# A nanobody against a HEPN domain-containing protein

Our target is a HEPN domain-containing protein from Bacillota.

Target sequence: MEEKQGMVETEKQVDALLAEADRFLTTAEQTQDPTGVYENCRAAVGNLLLAYLLARGEVESPSADCTIKQLWAICIARDSEVLLLAENIGLFLDEAGSVATAEEAETILDAANEIWDFIFDSFPE

Starting nanobody, numbered sequentially along the chain: QVQLVESGGGLVQAGGSLRLSCAASGFRVSSYFMYWYRQAPGKEREWVAAIDDDDDITEYADSVKGRFTISRDNAKNTVYLQMNSLKPEDTAVYYCYVVVGRSYWGQGTQVTVSA

Every structure here, and every gain, loss or tie, is computed rather than measured.

## CDR1 and CDR3

We begin with S31D in the binder's CDR1 and V100A in its CDR3. Neither original residue keeps contact with the target. Binding-wise, the variant is predicted to be essentially unchanged. The new side chains make no lasting contact either, which probably explains the tie, and we keep the starting design.

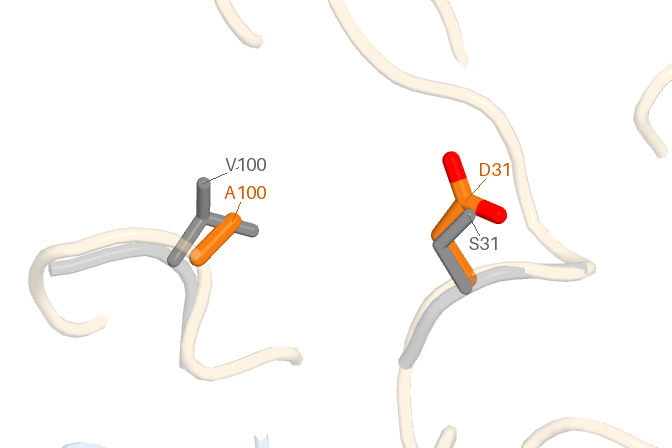
S31D and V100A, with old side chains in gray and new ones in orange; target residues, blue elsewhere, are too distant to be drawn. Here and below, any dashes link polar atoms that lie close in one sampled model; the text goes by what most predictions agree on, which may be fewer bonds.

Next we pair F33L with G101T. The F33 ring lies against target K69, W72, A73 and L93, while G101 only grazes target L91. Introducing both is expected to lower binding sharply. The variant has no reliable pose. Losing a broad aromatic face is a plausible cause, but replacing a flexible glycine could matter too.

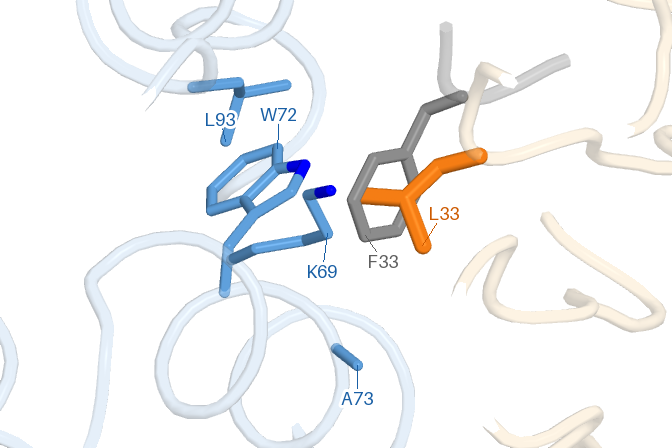
F33L beside target K69, W72, A73 and L93.

What about Y32H? This tyrosine is next door to binder F33 but has no stable contact with the target. Predicted affinity roughly matches the best design so far, which we retain. Histidine finds no partner either, so the position seems to contribute little.

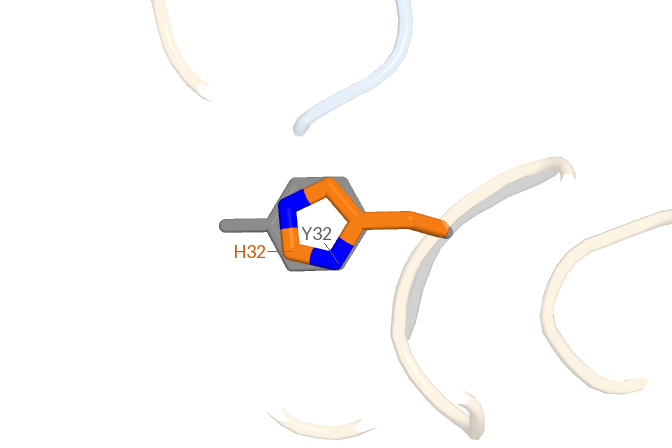
Y32H, with no target residue near enough to show.

Now take S103A in CDR3, where serine hydrogen-bonds to target E87. This variant is modelled as a weaker binder than the best design so far. It cannot be placed with confidence, but alanine lacks a hydroxyl, so the likely cost is the bond to that carboxylate.

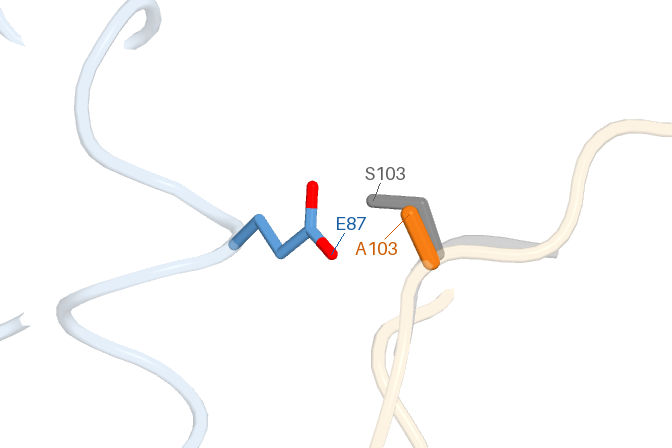
S103A and target E87.

## CDR2 and the target helix from K69 to A77

In CDR2 we combine D52E with I57K. Binder D52 has no consistent partner at this stage, and I57 rests on target Q70 and A73. Binding after these substitutions: reduced, by prediction. The pose is uncertain. A lysine near target K69 may be repelled, though we cannot separate the substitutions here.

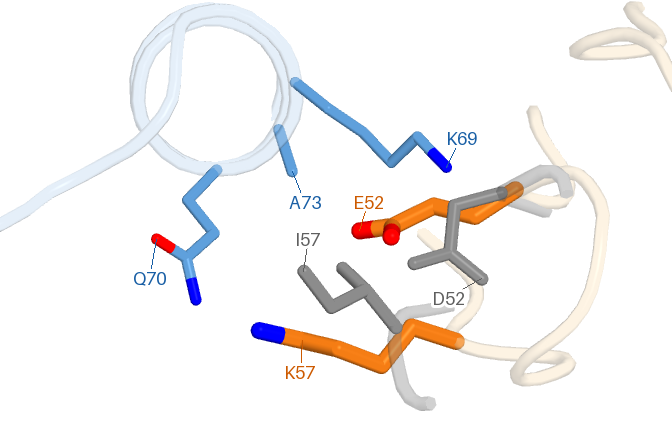
I57K and D52E with target K69, Q70 and A73.

The next design couples D55G in CDR2 with R102M in CDR3. D55 holds no target contact, and R102 just brushes target E87. In binding terms, the variant is predicted to be improved. G55 is likewise uninvolved and M102 still only brushes E87, so the contacts don't explain the gain. This becomes the best design so far, and we carry both substitutions forward.

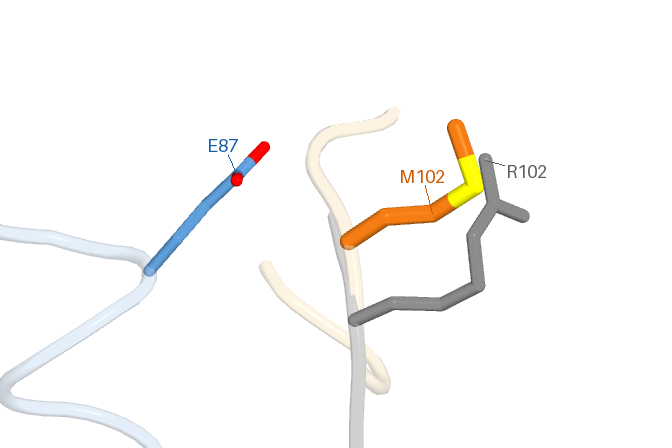
R102M near target E87.

From there we try E59Q, removing the charge from a CDR2 side chain that leans on target A73 and A77. Introducing it is predicted to lower binding. Q59 lies against target I76 and A77 and hydrogen-bonds to their backbone, but the pose shifts. Binder Y35 gains contact with target A86, while binder W47 loses target I76 and binder D54 loses its salt bridge to target K69. Those losses apparently outweigh the new bonds.

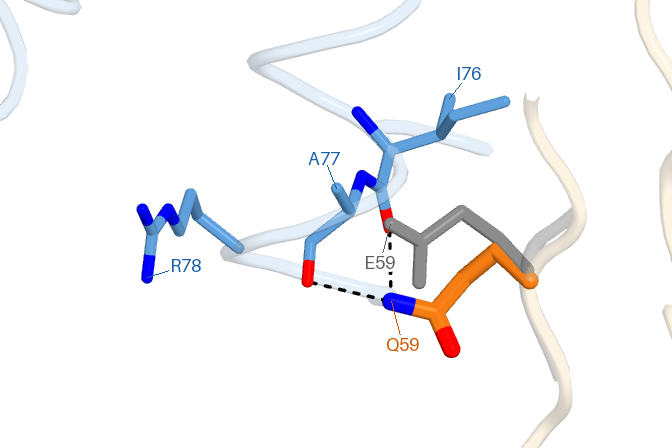
E59Q with target I76, A77 and R78, the old binder laid onto the new pose.

Here is I57K on its own. In the current design, the isoleucine sits against target Q70. Computed affinity falls far below the best design so far, and no dependable pose emerges. This time we can blame the lysine, perhaps because it trades a branched hydrocarbon for a positive charge near target K69.

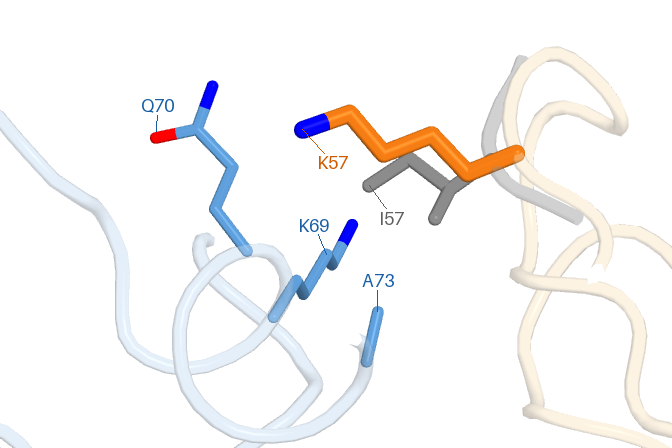
I57K alongside target K69, Q70 and A73.

## Around target W72

Consider Y35S. This CDR1 tyrosine hydrogen-bonds to target W72 and nestles against target I76 and L83. The serine variant is predicted to be a much weaker binder, and its placement is unresolved. Serine keeps a hydroxyl, but is probably too short to reach the tryptophan or cover the hydrophobic patch.

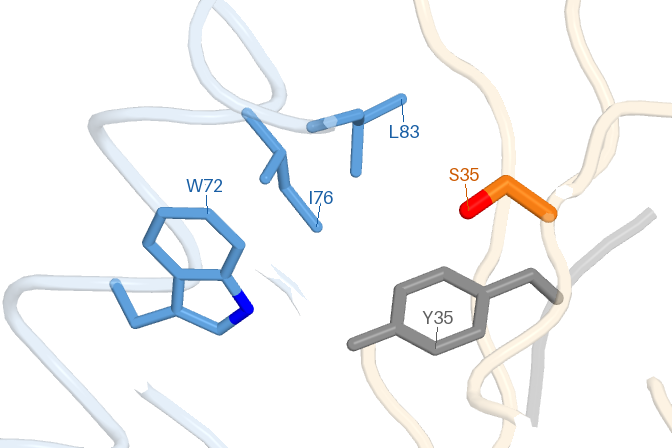
Y35S with target W72, I76 and L83.

Suppose we use Y35L instead, together with D54E, which lengthens an acid that forms a salt bridge with target K69. Predicted binding after this pair: greatly reduced. Again we have no trustworthy pose. Leucine is hydrophobic but cannot make the side-chain hydrogen bond. Both designs fit a need for tyrosine's ring and hydroxyl together, although D54E may share responsibility here.

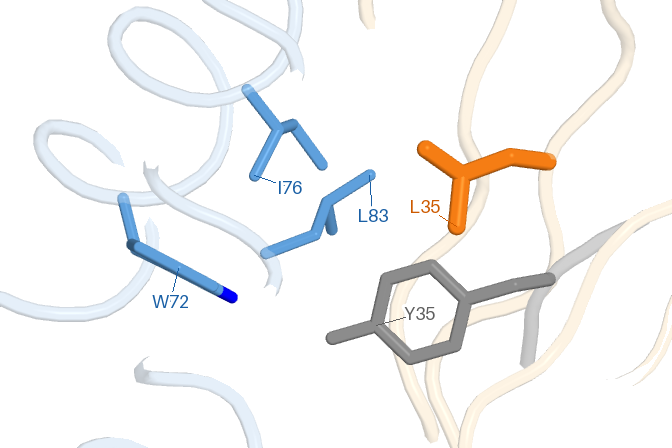
Y35L with target W72, I76 and L83.

## Facing target A73 and A77

We return to binder E59, lying over target A73 and A77, and make E59Y. For binding, the model has this variant severely impaired. No convincing complex results, and I would infer that a rigid, bulky ring fits poorly against this stretch of helix.

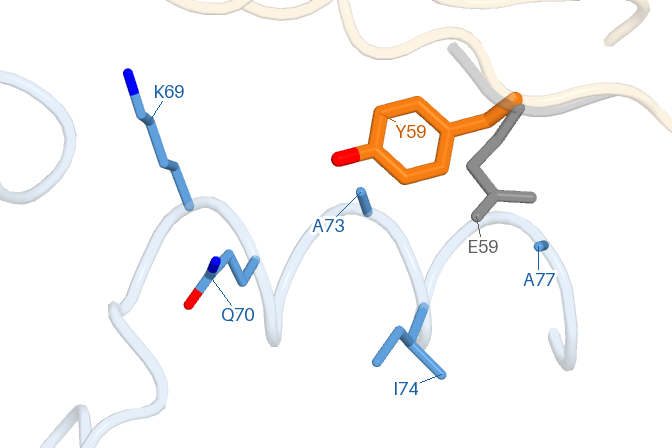
E59Y laid onto the earlier design's pose, with target K69, Q70, A73, I74 and A77.

Now we shorten that side chain with E59D and add D52S. In the best design so far, binder D52 does form a salt bridge with target K69. Introducing the pair is expected to cut binding heavily. With no secure pose, we can only reason from chemistry: serine gives up the charge, and aspartate has less reach across the alanines. Either could hurt.

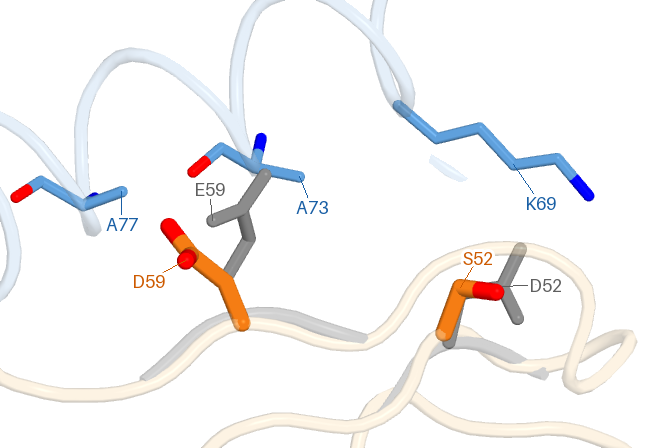
E59D and D52S laid onto the earlier design's pose, with target K69, A73 and A77.

Another design joins E59L, over the same alanines, to F33L, replacing the ring that now touches target K69, W72 and L93. Predicted affinity decreases relative to the best design so far. L59 contacts target A73, I76 and A77, but L33 keeps only L93, and the salt bridge from binder D54 to target K69 disappears. The extra packing seems unable to repay those losses.

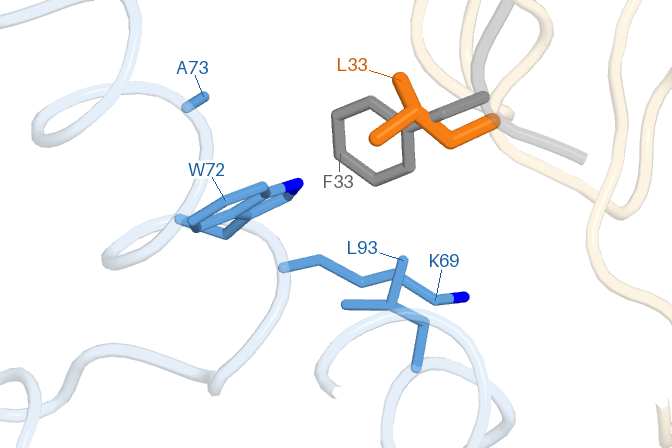
F33L among target K69, W72, A73 and L93.

## Across the site, from target E87 to K69

Over in CDR3, we make V99M where valine meets target A86 and E87. This variant is computed to be a far weaker binder. Its position on the target is unclear, and the longer methionine may simply crowd a spot suited to compact valine.

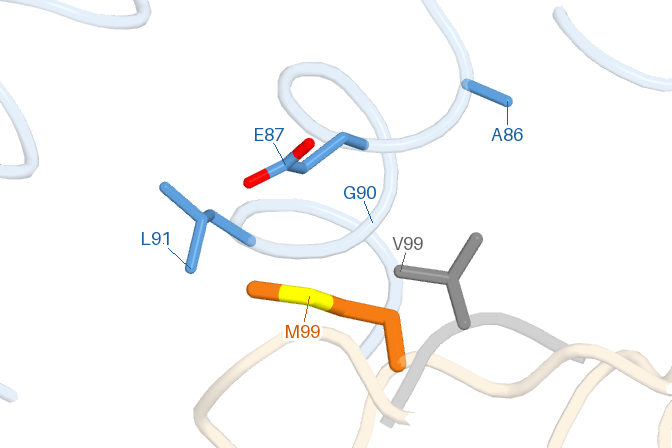
V99M near target A86, E87, G90 and L91.

Back in CDR2, we combine D54H and I57Y. The aspartate pairs with target K69, and the isoleucine touches target Q70. Modelled binding afterwards: much reduced. Y57 hydrogen-bonds to Q70 and presses against both Q70 and target A73, while H54 scarcely reaches K69. The lost salt bridge is the likelier culprit, though neither substitution is tested alone.

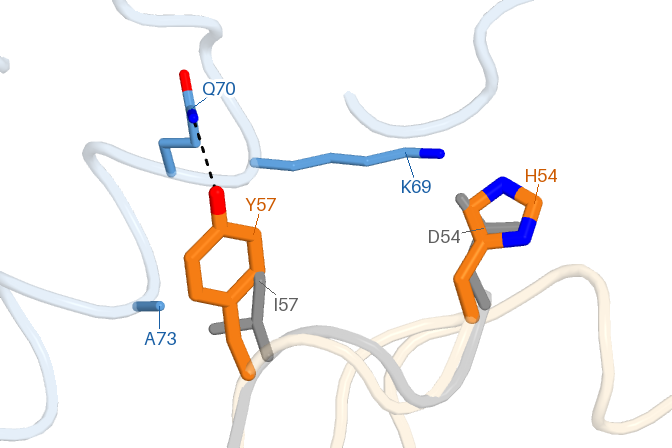
I57Y and D54H with target K69, Q70 and A73.

Then comes S103R. The serine currently hydrogen-bonds to target E87 through both backbone and side chain. Binding-wise, the arginine variant is predicted to be badly impaired, and it yields no credible pose. Taken with the alanine result, this suggests that a small, well-placed hydrogen-bond donor matters more here than an opposite charge.

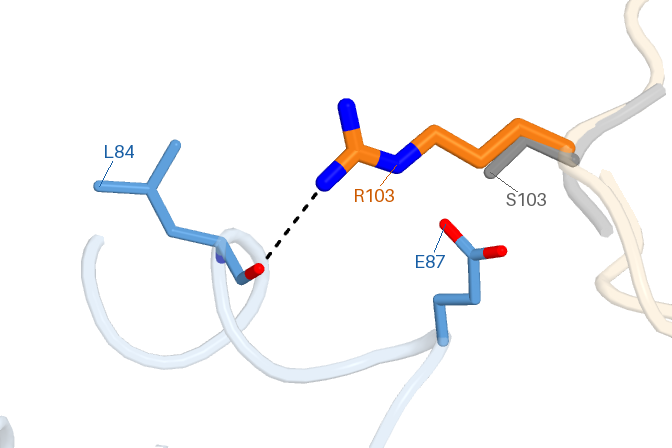
S103R with target L84 and E87.

Now look at A50M in CDR2, where the small alanine has no sustained contact with the target. Introducing methionine is predicted to raise binding substantially. M50 reaches target A73, probably filling unused space against the helix with a flexible, nonpolar side chain. We keep this substitution.

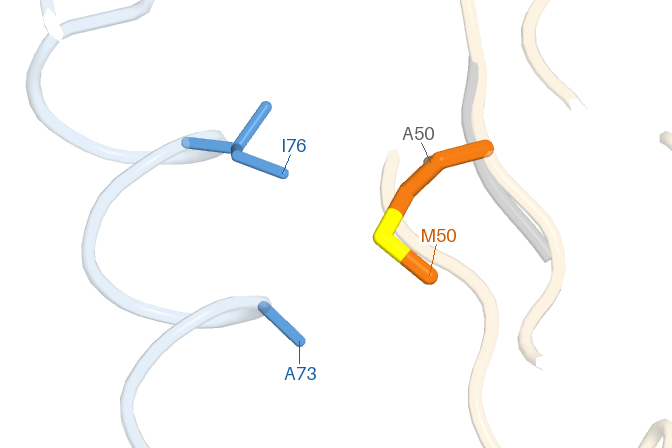
A50M with target A73 and I76.

## The whole interface

The best design overall carries A50M, D55G and R102M. It has a confidently modelled interface and is predicted to bind far better than the start.

Final sequence: QVQLVESGGGLVQAGGSLRLSCAASGFRVSSYFMYWYRQAPGKEREWVAMIDDDGDITEYADSVKGRFTISRDNAKNTVYLQMNSLKPEDTAVYYCYVVVGMSYWGQGTQVTVSA

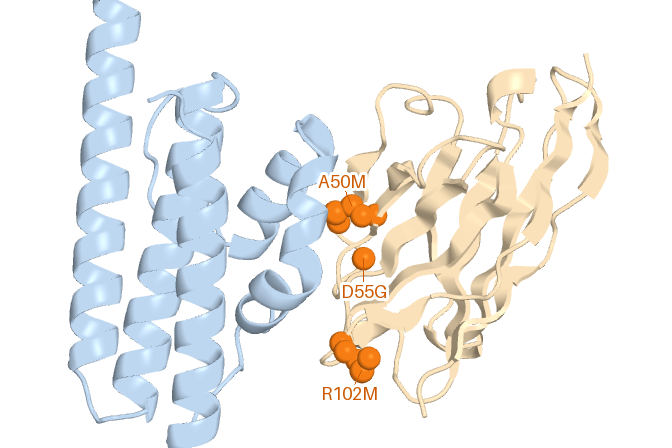
The final complex, with the target in pale blue, the binder in pale orange and side chains that differ from the start as orange spheres.

So what does this target want? The predictions favor an aromatic core on the binder: F33 against target K69, W72 and L93, Y35 hydrogen-bonded to W72 and touching L83, and framework W47 over target I76, A77, S80 and L83. Alongside these, they favor a longer nonpolar side chain at binder position 50, with methionine reaching target A73.

Around that core, they favor an acidic CDR2, with D53 and D54 paired to target K69, isoleucine at 57 against target K69 and Q70, and glutamate at 59 across target A73 and A77. In CDR3, Y97 and compact V99 cover target A86, while little S103 hydrogen-bonds to target E87. Binder positions 31, 32 and 100 tolerate the substitutions tried.

The predictions argue against shrinking the binder's aromatics, putting lysine at 57, replacing E59, enlarging 99 or 103, or removing the S103 hydroxyl. And judge a new contact by what goes missing with it: every design that gains one while losing the bridge from binder D54 to target K69 is predicted to bind more weakly.